# Nanobody Interface Edits Against an Archaeal Nucleotidyltransferase Domain-Containing Protein

Target, a nucleotidyltransferase domain-containing protein from Archaea: MSKRKTSTISIKQMLEEIKTRLVSTFDPKKIILFGSYAWGDPREASDLDLYIIMKSADPPHRRTVKVVDILWDLLEEQDMDILVVTPEELETQLHKGDPFVKEIIERGEILYERDNE

Starting nanobody, numbered sequentially along the chain: EVQLVESGGGQVETGGSLRLSCQASGSVSSIEVMAWFRQRPGKEREFVATILIRSGSTTYGSSVKGRFTISRDNAKSTVYLQMNSLKPEDTAVYYCYAYLGIGFSWGQGTQVTVSS

Backbone model:
Amino acid sequence: MSKRKTSTISIKQMLEEIKTRLVSTFDPKKIILFGSYAWGDPREASDLDLYIIMKSADPPHRRTVKVVDILWDLLEEQDMDILVVTPEELETQLHKGDPFVKEIIERGEILYERDNE
Amino acid sequence: EVQLVESGGGQVETGGSLRLSCQASGSVSSIEVMAWFRQRPGKEREFVATILIRSGSTTYGSSVKGRFTISRDNAKSTVYLQMNSLKPEDTAVYYCYAYLGIGFSWGQGTQVTVSS
Repeated sequence: MSKRKTSTISIKQMLEEIKTRLVSTFDPKKIILFGSYAWGDPREASDLDLYIIMKSADPPHRRTVKVVDILWDLLEEQDMDILVVTPEELETQLHKGDPFVKEIIERGEILYERDNE
Repeated sequence: EVQLVESGGGQVETGGSLRLSCQASGSVSSIEVMAWFRQRPGKEREFVATILIRSGSTTYGSSVKGRFTISRDNAKSTVYLQMNSLKPEDTAVYYCYAYLGIGFSWGQGTQVTVSS
């Protein structure tokens, strides 16, 4: 029976640290929490599911690797799933009617959204 | 490009069980998320369950949590939906979905009918 790792900081502190690192490193447009923490009953056993919208010239898998590189120590304490899209990719998927992306945007919890000022 | 084929639908009495399968083929290494959606009569397509391929992390819609279980066999590129304690409200066409990052794919759907 697999158990989730014991975290040394609270989930709220973990999310704030994730936000701080992502913002300072990648200047994302938006960071959205989805999945069980946003759509269901949050529990310690649940993964954090993050949807990150940011400009990138990289292919998708390289974006994920770069994000993991700056979060690796947090990943030792808390399982996370990371999806990274560009604003253009998001717009394309919403135009095509992708219902998974629609749920993330409509029902996800916004952790960060960039000011355009 | 990814193709998805669902199977396992059918008719079952209230309280019964069914197991749906969705086999992926083509560029399966590009799949990041697999999920089940359903379309009940007269309703729009709605989320049922997801599984993130790398971690195995799962998420469920509130109406099915505790009754349905999504799982994956990585070697067969197949995702399952075990549906227990079925209710007439679960009657729907169930669709397999794959998120590919820049795109997505649907299966053609499989009918589940739960009789009173």

All structures and binding effects described here are computed, and none has been measured.

## 1. E32I + Y99D

Binder E32, in CDR1, rests against target L83, while Y99, in CDR3, contacts target L83 and F100. Replacing both is computed to be unfavorable, and no reliable binding pose emerges. Aspartate may be poorly suited to these nonpolar neighbors. The starting design remains the running best.

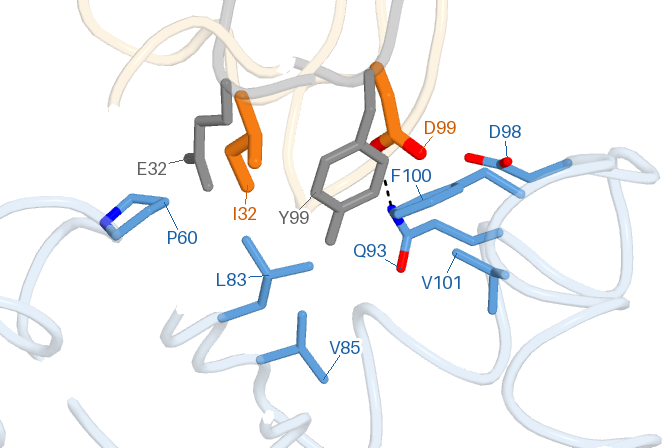
E32I + Y99D (old side chains gray, new ones orange) near target L83 and F100 (blue). The close-ups each come from a single predicted structure, whose polar contacts are dashed; the text goes by what most predictions agree on, which may be fewer bonds.

## 2. E32Q + Y97I

This step neutralizes binder E32, beside target L83, and replaces CDR3 Y97, which hydrogen-bonds to target D98 and lies against D98, P99 and F100. The modelled interface deteriorates, leaving the pose uncertain. Isoleucine offers neither ring nor hydroxyl, a plausible cause.

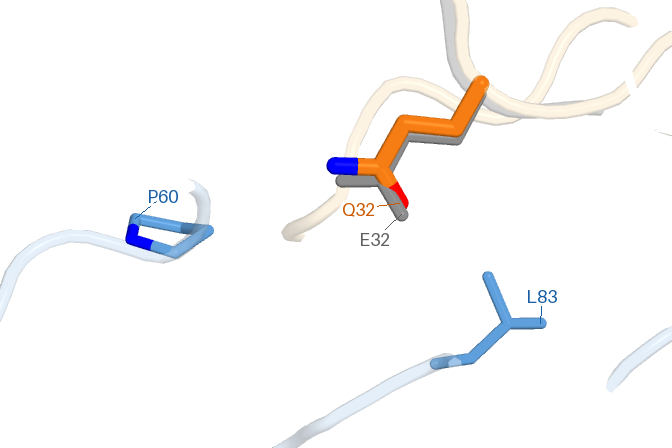
E32Q near target P60 and L83, superimposed on the earlier pose.

## 3. Y97V + Y99W

Both binder tyrosines flanking target F100 change, with Y97 shrinking and Y99 growing. The pair is computed to be unfavorable. No dependable pose distinguishes the likely loss of the bond to target D98 from possible crowding by tryptophan.

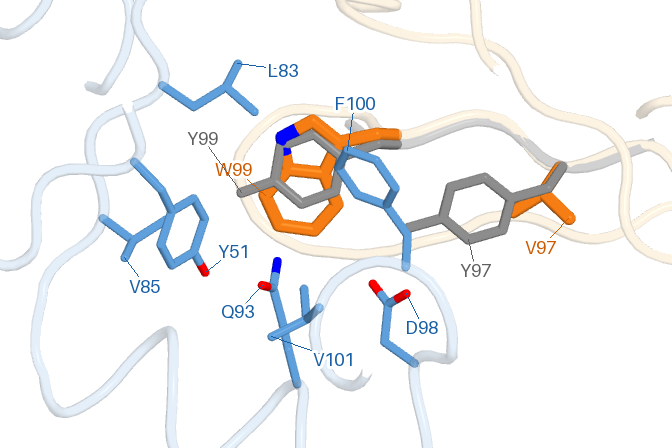
Y97V + Y99W near target L83, D98 and F100, superimposed on the earlier pose.

## 4. Y99R + G101L

Binder Y99 covers target L83 and F100, and the backbone of nearby G101 hydrogen-bonds to target Q93. With both edits, the modelled interface deteriorates and the placement becomes doubtful. Arginine brings charge to a hydrophobic patch, while leucine may restrict a backbone shape that glycine permits.

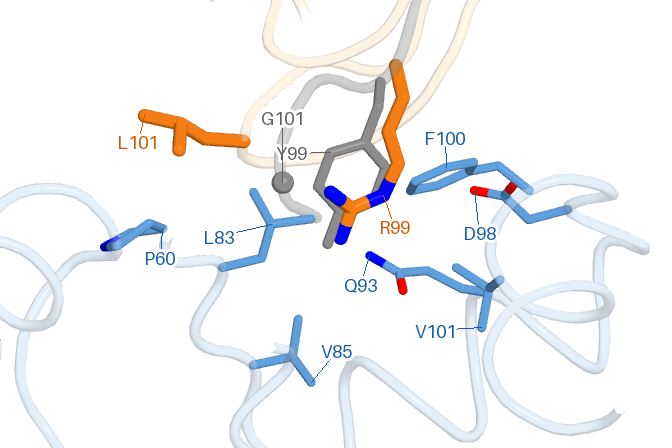
Y99R + G101L near target L83, Q93 and F100.

## 5. L52M + Y99S

Binder L52, in CDR2, touches target D81, and Y99 meets target L83 and F100. The modelled interface is about as good after these edits, so the running best stands. S99 makes no persistent contact, but M52 reaches target F34, D81 and L83, and binder F104 picks up target P99. These gains may offset the missing ring.

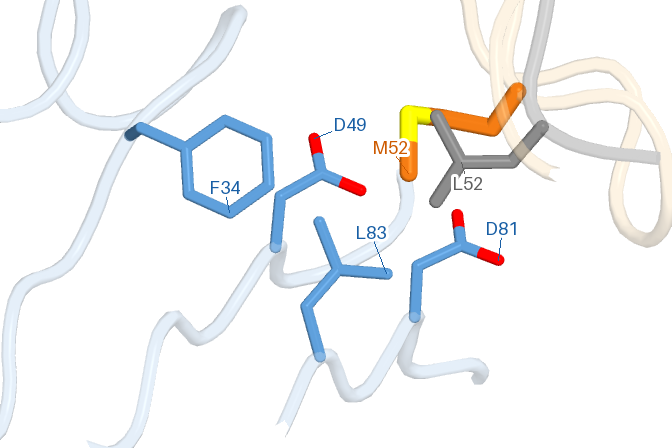
L52M near target F34, D49, D81 and L83.

## 6. Y99F + I102G

Binder Y99, over target L83 and F100, loses its hydroxyl. CDR3 I102, which contacts target E89 and hydrogen-bonds through its backbone to Q93, loses its side chain. The pair is computed to be neutral and is not retained. F99 keeps its partners and adds target V101, perhaps compensating for G102, which only grazes E89 and Q93.

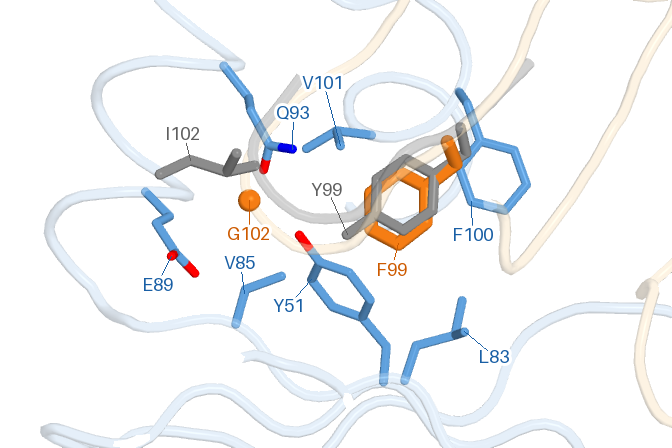
Y99F + I102G near target L83, E89, Q93, F100 and V101.

## 7. Y97F + Y99S

Binder Y97 gives up the hydroxyl available to target D98, and Y99 the ring beside target L83 and F100. The result is computed to be unfavorable, with an unresolved pose. Serine was tolerated in step 5, which casts suspicion on Y97F, although the possibly compensating M52 is absent here.

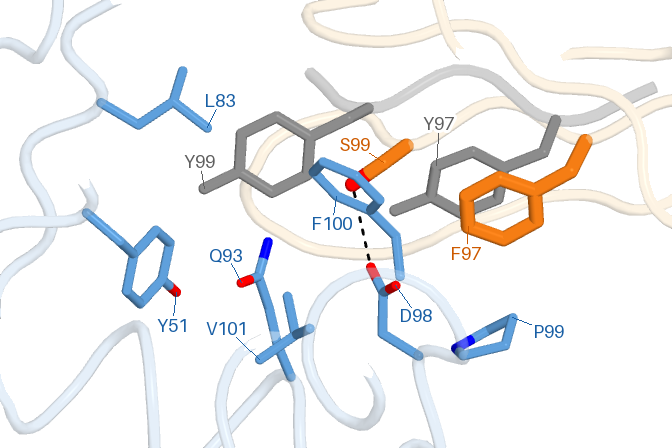
Y97F + Y99S near target L83, D98, P99 and F100.

## 8. S57I + Y97M

Binder S57, in CDR2, hydrogen-bonds to target D47, as Y97 does to target D98. The modelled interface deteriorates when both become nonpolar, and no credible pose remains. Hydrophobic groups beside these carboxylates may hinder their hydration without supplying a bonding partner.

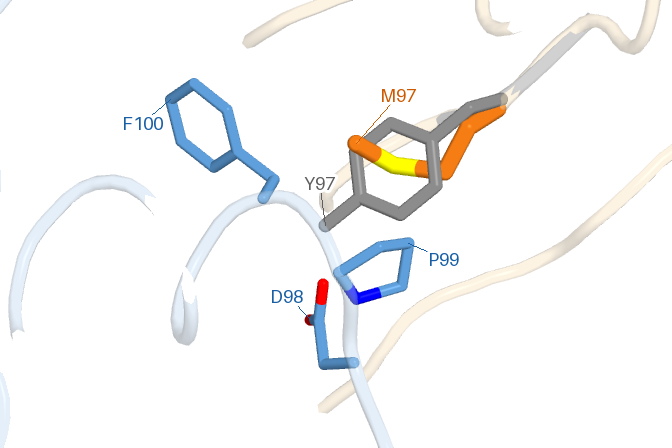
Y97M near target D98, P99 and F100, superimposed on the earlier pose.

## 9. L52I + Y99P

These edits replace binder L52, against target D81, and Y99, against target L83 and F100. Together they are computed to be unfavorable. The pose is too uncertain to interpret, though proline could distort CDR3 and isoleucine's branching could fit poorly in CDR2.

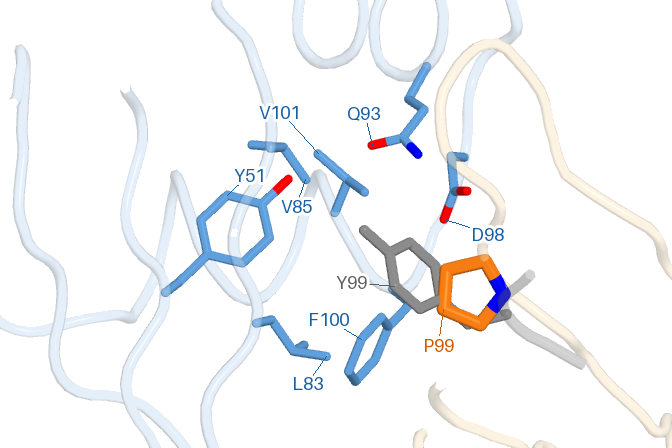
Y99P near target L83, Q93 and F100.

## 10. T59A + Y99E

Binder T59, in CDR2, sits against target G35 and W39, while Y99 adjoins target L83 and F100. The modelled interface deteriorates and has no well-defined arrangement. Alanine may leave a gap, and glutamate, like aspartate earlier, may be mismatched with nonpolar surroundings.

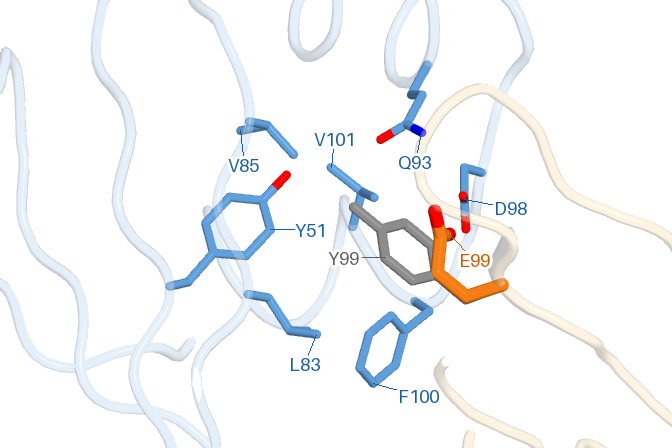
Y99E near target L83 and F100, superimposed on the earlier pose.

## 11. Y97T + F104Y

Binder Y97 engages target D98, P99 and F100, and CDR3 F104 leans on target K96 and D98. Editing both is computed to be unfavorable and yields no trustworthy pose. Threonine retains a hydroxyl but is probably too short to stand in for tyrosine.

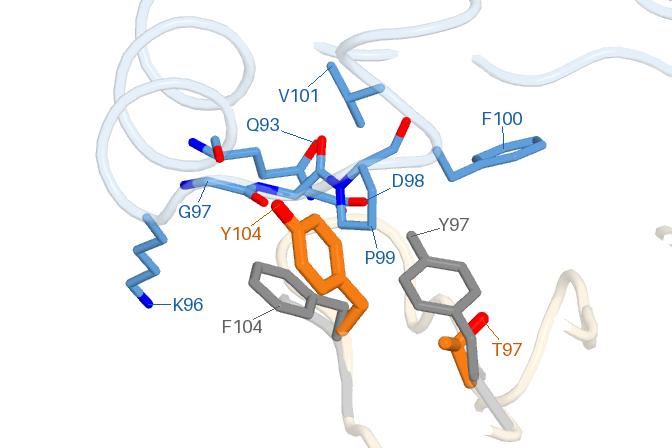
Y97T + F104Y near target K96, D98, P99 and F100, superimposed on the earlier pose.

## 12. L52K + I102L

Binder L52 borders target D81, while I102 touches target E89 and hydrogen-bonds to Q93. The modelled interface is essentially unchanged in quality, and neither edit is kept. K52 forms a salt bridge with target D49, and binder F104 gains target P99. Losses may cancel this benefit: L102 keeps E89 but not the Q93 bond, and binder E32 and T59 release target L83 and W39, respectively.

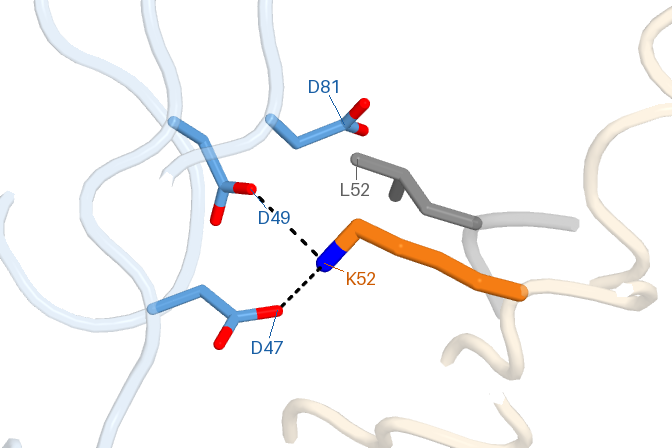
L52K near target D47, D49 and D81.

## 13. S55T + F104L

Binder S55, in CDR2, hydrogen-bonds to target D81, and F104 lies along target K96 and D98. Their replacement is computed to be unfavorable, with the binder's position left unsettled. Threonine's methyl group might disturb the bond, or leucine might cover less surface than the ring.

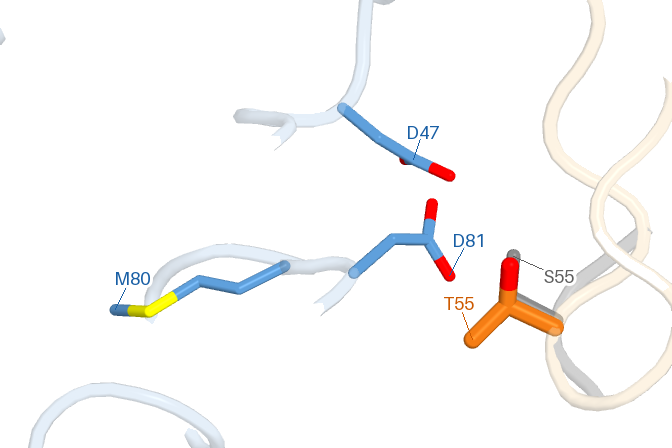
S55T near target D47, M80 and D81, superimposed on the earlier pose.

## 14. E32Q + L52W

Binder E32, next to target L83, becomes neutral, and L52, next to target D81, becomes aromatic. The modelled interface improves greatly, making this the running best. W52 spans target F34, D49, D81 and L83, Q32 only brushes L83, and binder F104 adds target G97 and P99. The broad indole ring plausibly fills space that leucine left open, although neither edit is tested alone.

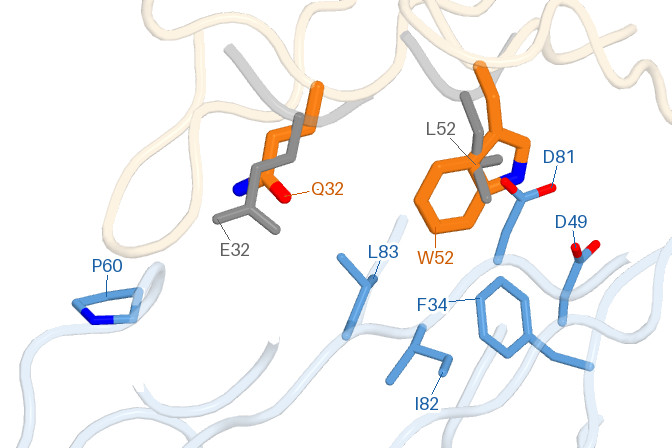
E32Q + L52W near target F34, D49, D81 and L83.

## 15. S57G + F104Y

In the new running best, binder S57 hydrogen-bonds to target D47, and F104 runs along target K96 through P99. This pair is computed to be neutral and is set aside. Y104 hydrogen-bonds to the backbone of target K96, but G57 has only marginal contact with target D47 and D81, and binder I102 loses its bond to target Q93. Gains and losses appear to balance.

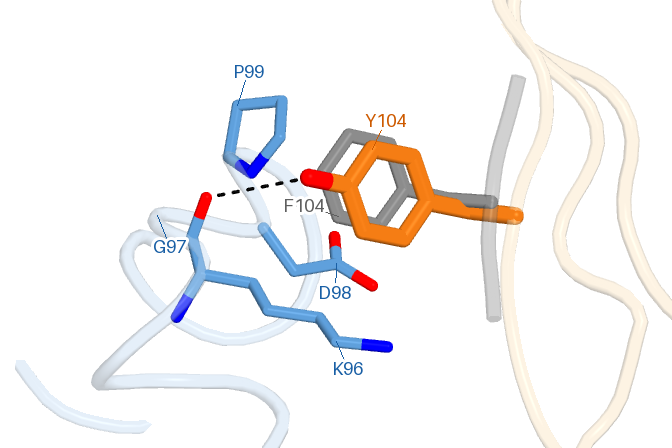
F104Y near target K96, G97, D98 and P99.

## 16. W52F + Y99E

Binder W52 covers target F34, D49, D81 and L83, while Y99 contacts target L83 and F100. The modelled interface deteriorates sharply, and the pose becomes unreliable. A smaller ring and a new charge may together undermine packing around L83.

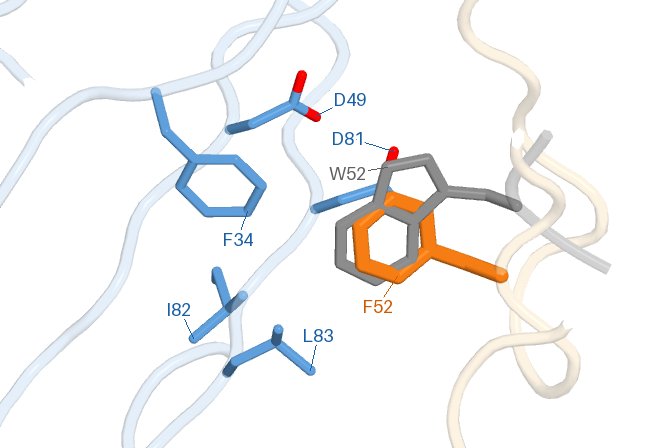
W52F near target F34, D49, D81 and L83.

## 17. V33M + F104Y

Binder V33, in CDR1, abuts target F100, and F104 follows target K96 through P99. The combination is computed to be strongly unfavorable, without a convincing pose. Since Y104 was tolerated alongside G57 in step 15, crowding of F100 by the longer methionine is the likelier explanation.

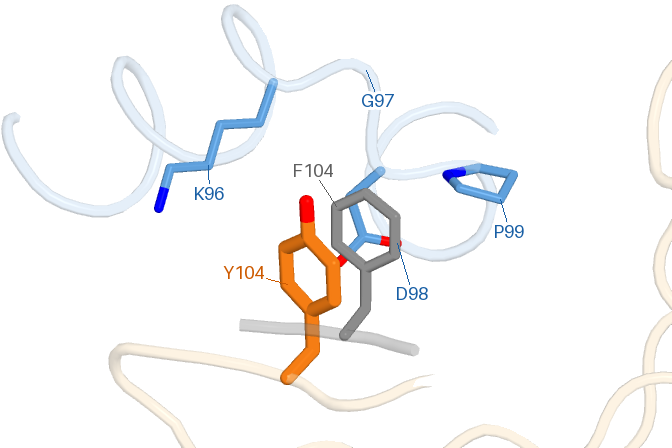
F104Y near target K96, G97, D98 and P99.

## 18. S57G + I102L

Binder S57 hydrogen-bonds to target D47, and the backbone of I102 to target Q93. With both replaced, the modelled interface improves greatly, and this becomes the running best. G57 scarcely reaches D47, but L102 contacts target E89 and makes a backbone hydrogen bond to target K96, while binder Y99 now bonds to Q93. CDR3 may be better seated, with glycine perhaps relaxing CDR2. Both edits appeared earlier in neutral pairs, so neither can take sole credit.

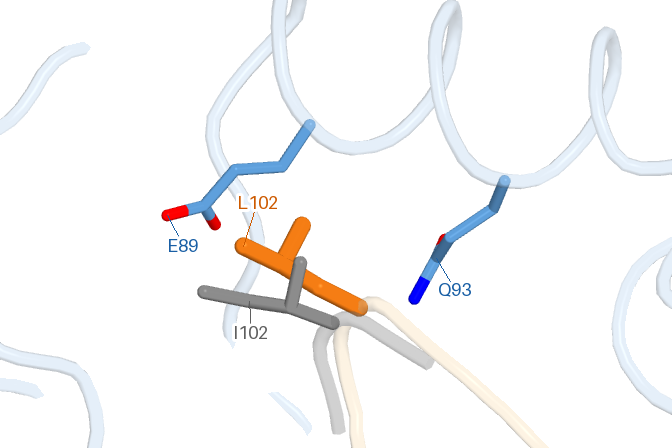
I102L near target E89 and Q93.

## The final design and what the target favors

The best design overall carries E32Q + L52W + S57G + I102L and is predicted to bind far better than the start, with a confidently modelled interface.

Final sequence: EVQLVESGGGQVETGGSLRLSCQASGSVSSIQVMAWFRQRPGKEREFVATIWIRSGGTTYGSSVKGRFTISRDNAKSTVYLQMNSLKPEDTAVYYCYAYLGLGFSWGQGTQVTVSS

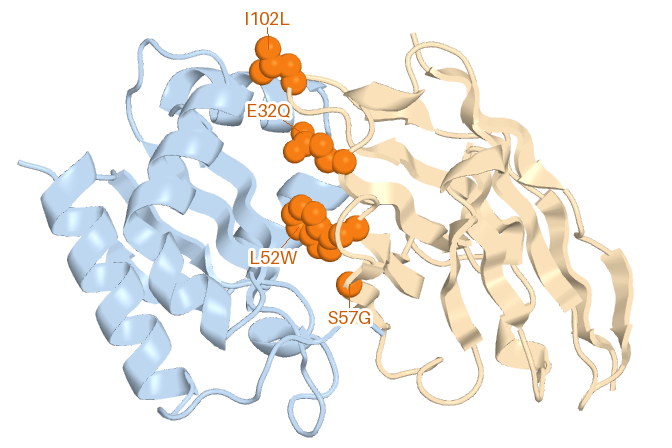
The final complex, with the target pale blue, the binder pale orange and the changed side chains as orange spheres.

The predictions favor aromatic coverage of target D98, P99 and F100. Binder Y97 supplies both a ring and a hydrogen bond to D98, and every variant replacing it fares worse. Binder F37, F104 and W106 surround target P99, while compact V33 and T50 meet target F100. Binder position 99 suits tyrosine or phenylalanine against target L83 and F100, although serine is tolerated alongside M52.

On the CDR2 side, the predictions favor a large ring, W52, across target F34, D49, D81 and L83, with S55 bonding to D81. Binder T59 and framework F47 cover target W39. In CDR3, G101 and L102 offer backbone hydrogen bonds to target Q93 and K96. The favored design also pairs L102 with G57, so the side-chain bond to target D47 appears dispensable.

Because all edits come in pairs, the cautions are inferences. The predictions argue against replacing binder Y97, placing charge or proline at 99, enlarging V33 or G101, and shrinking W52.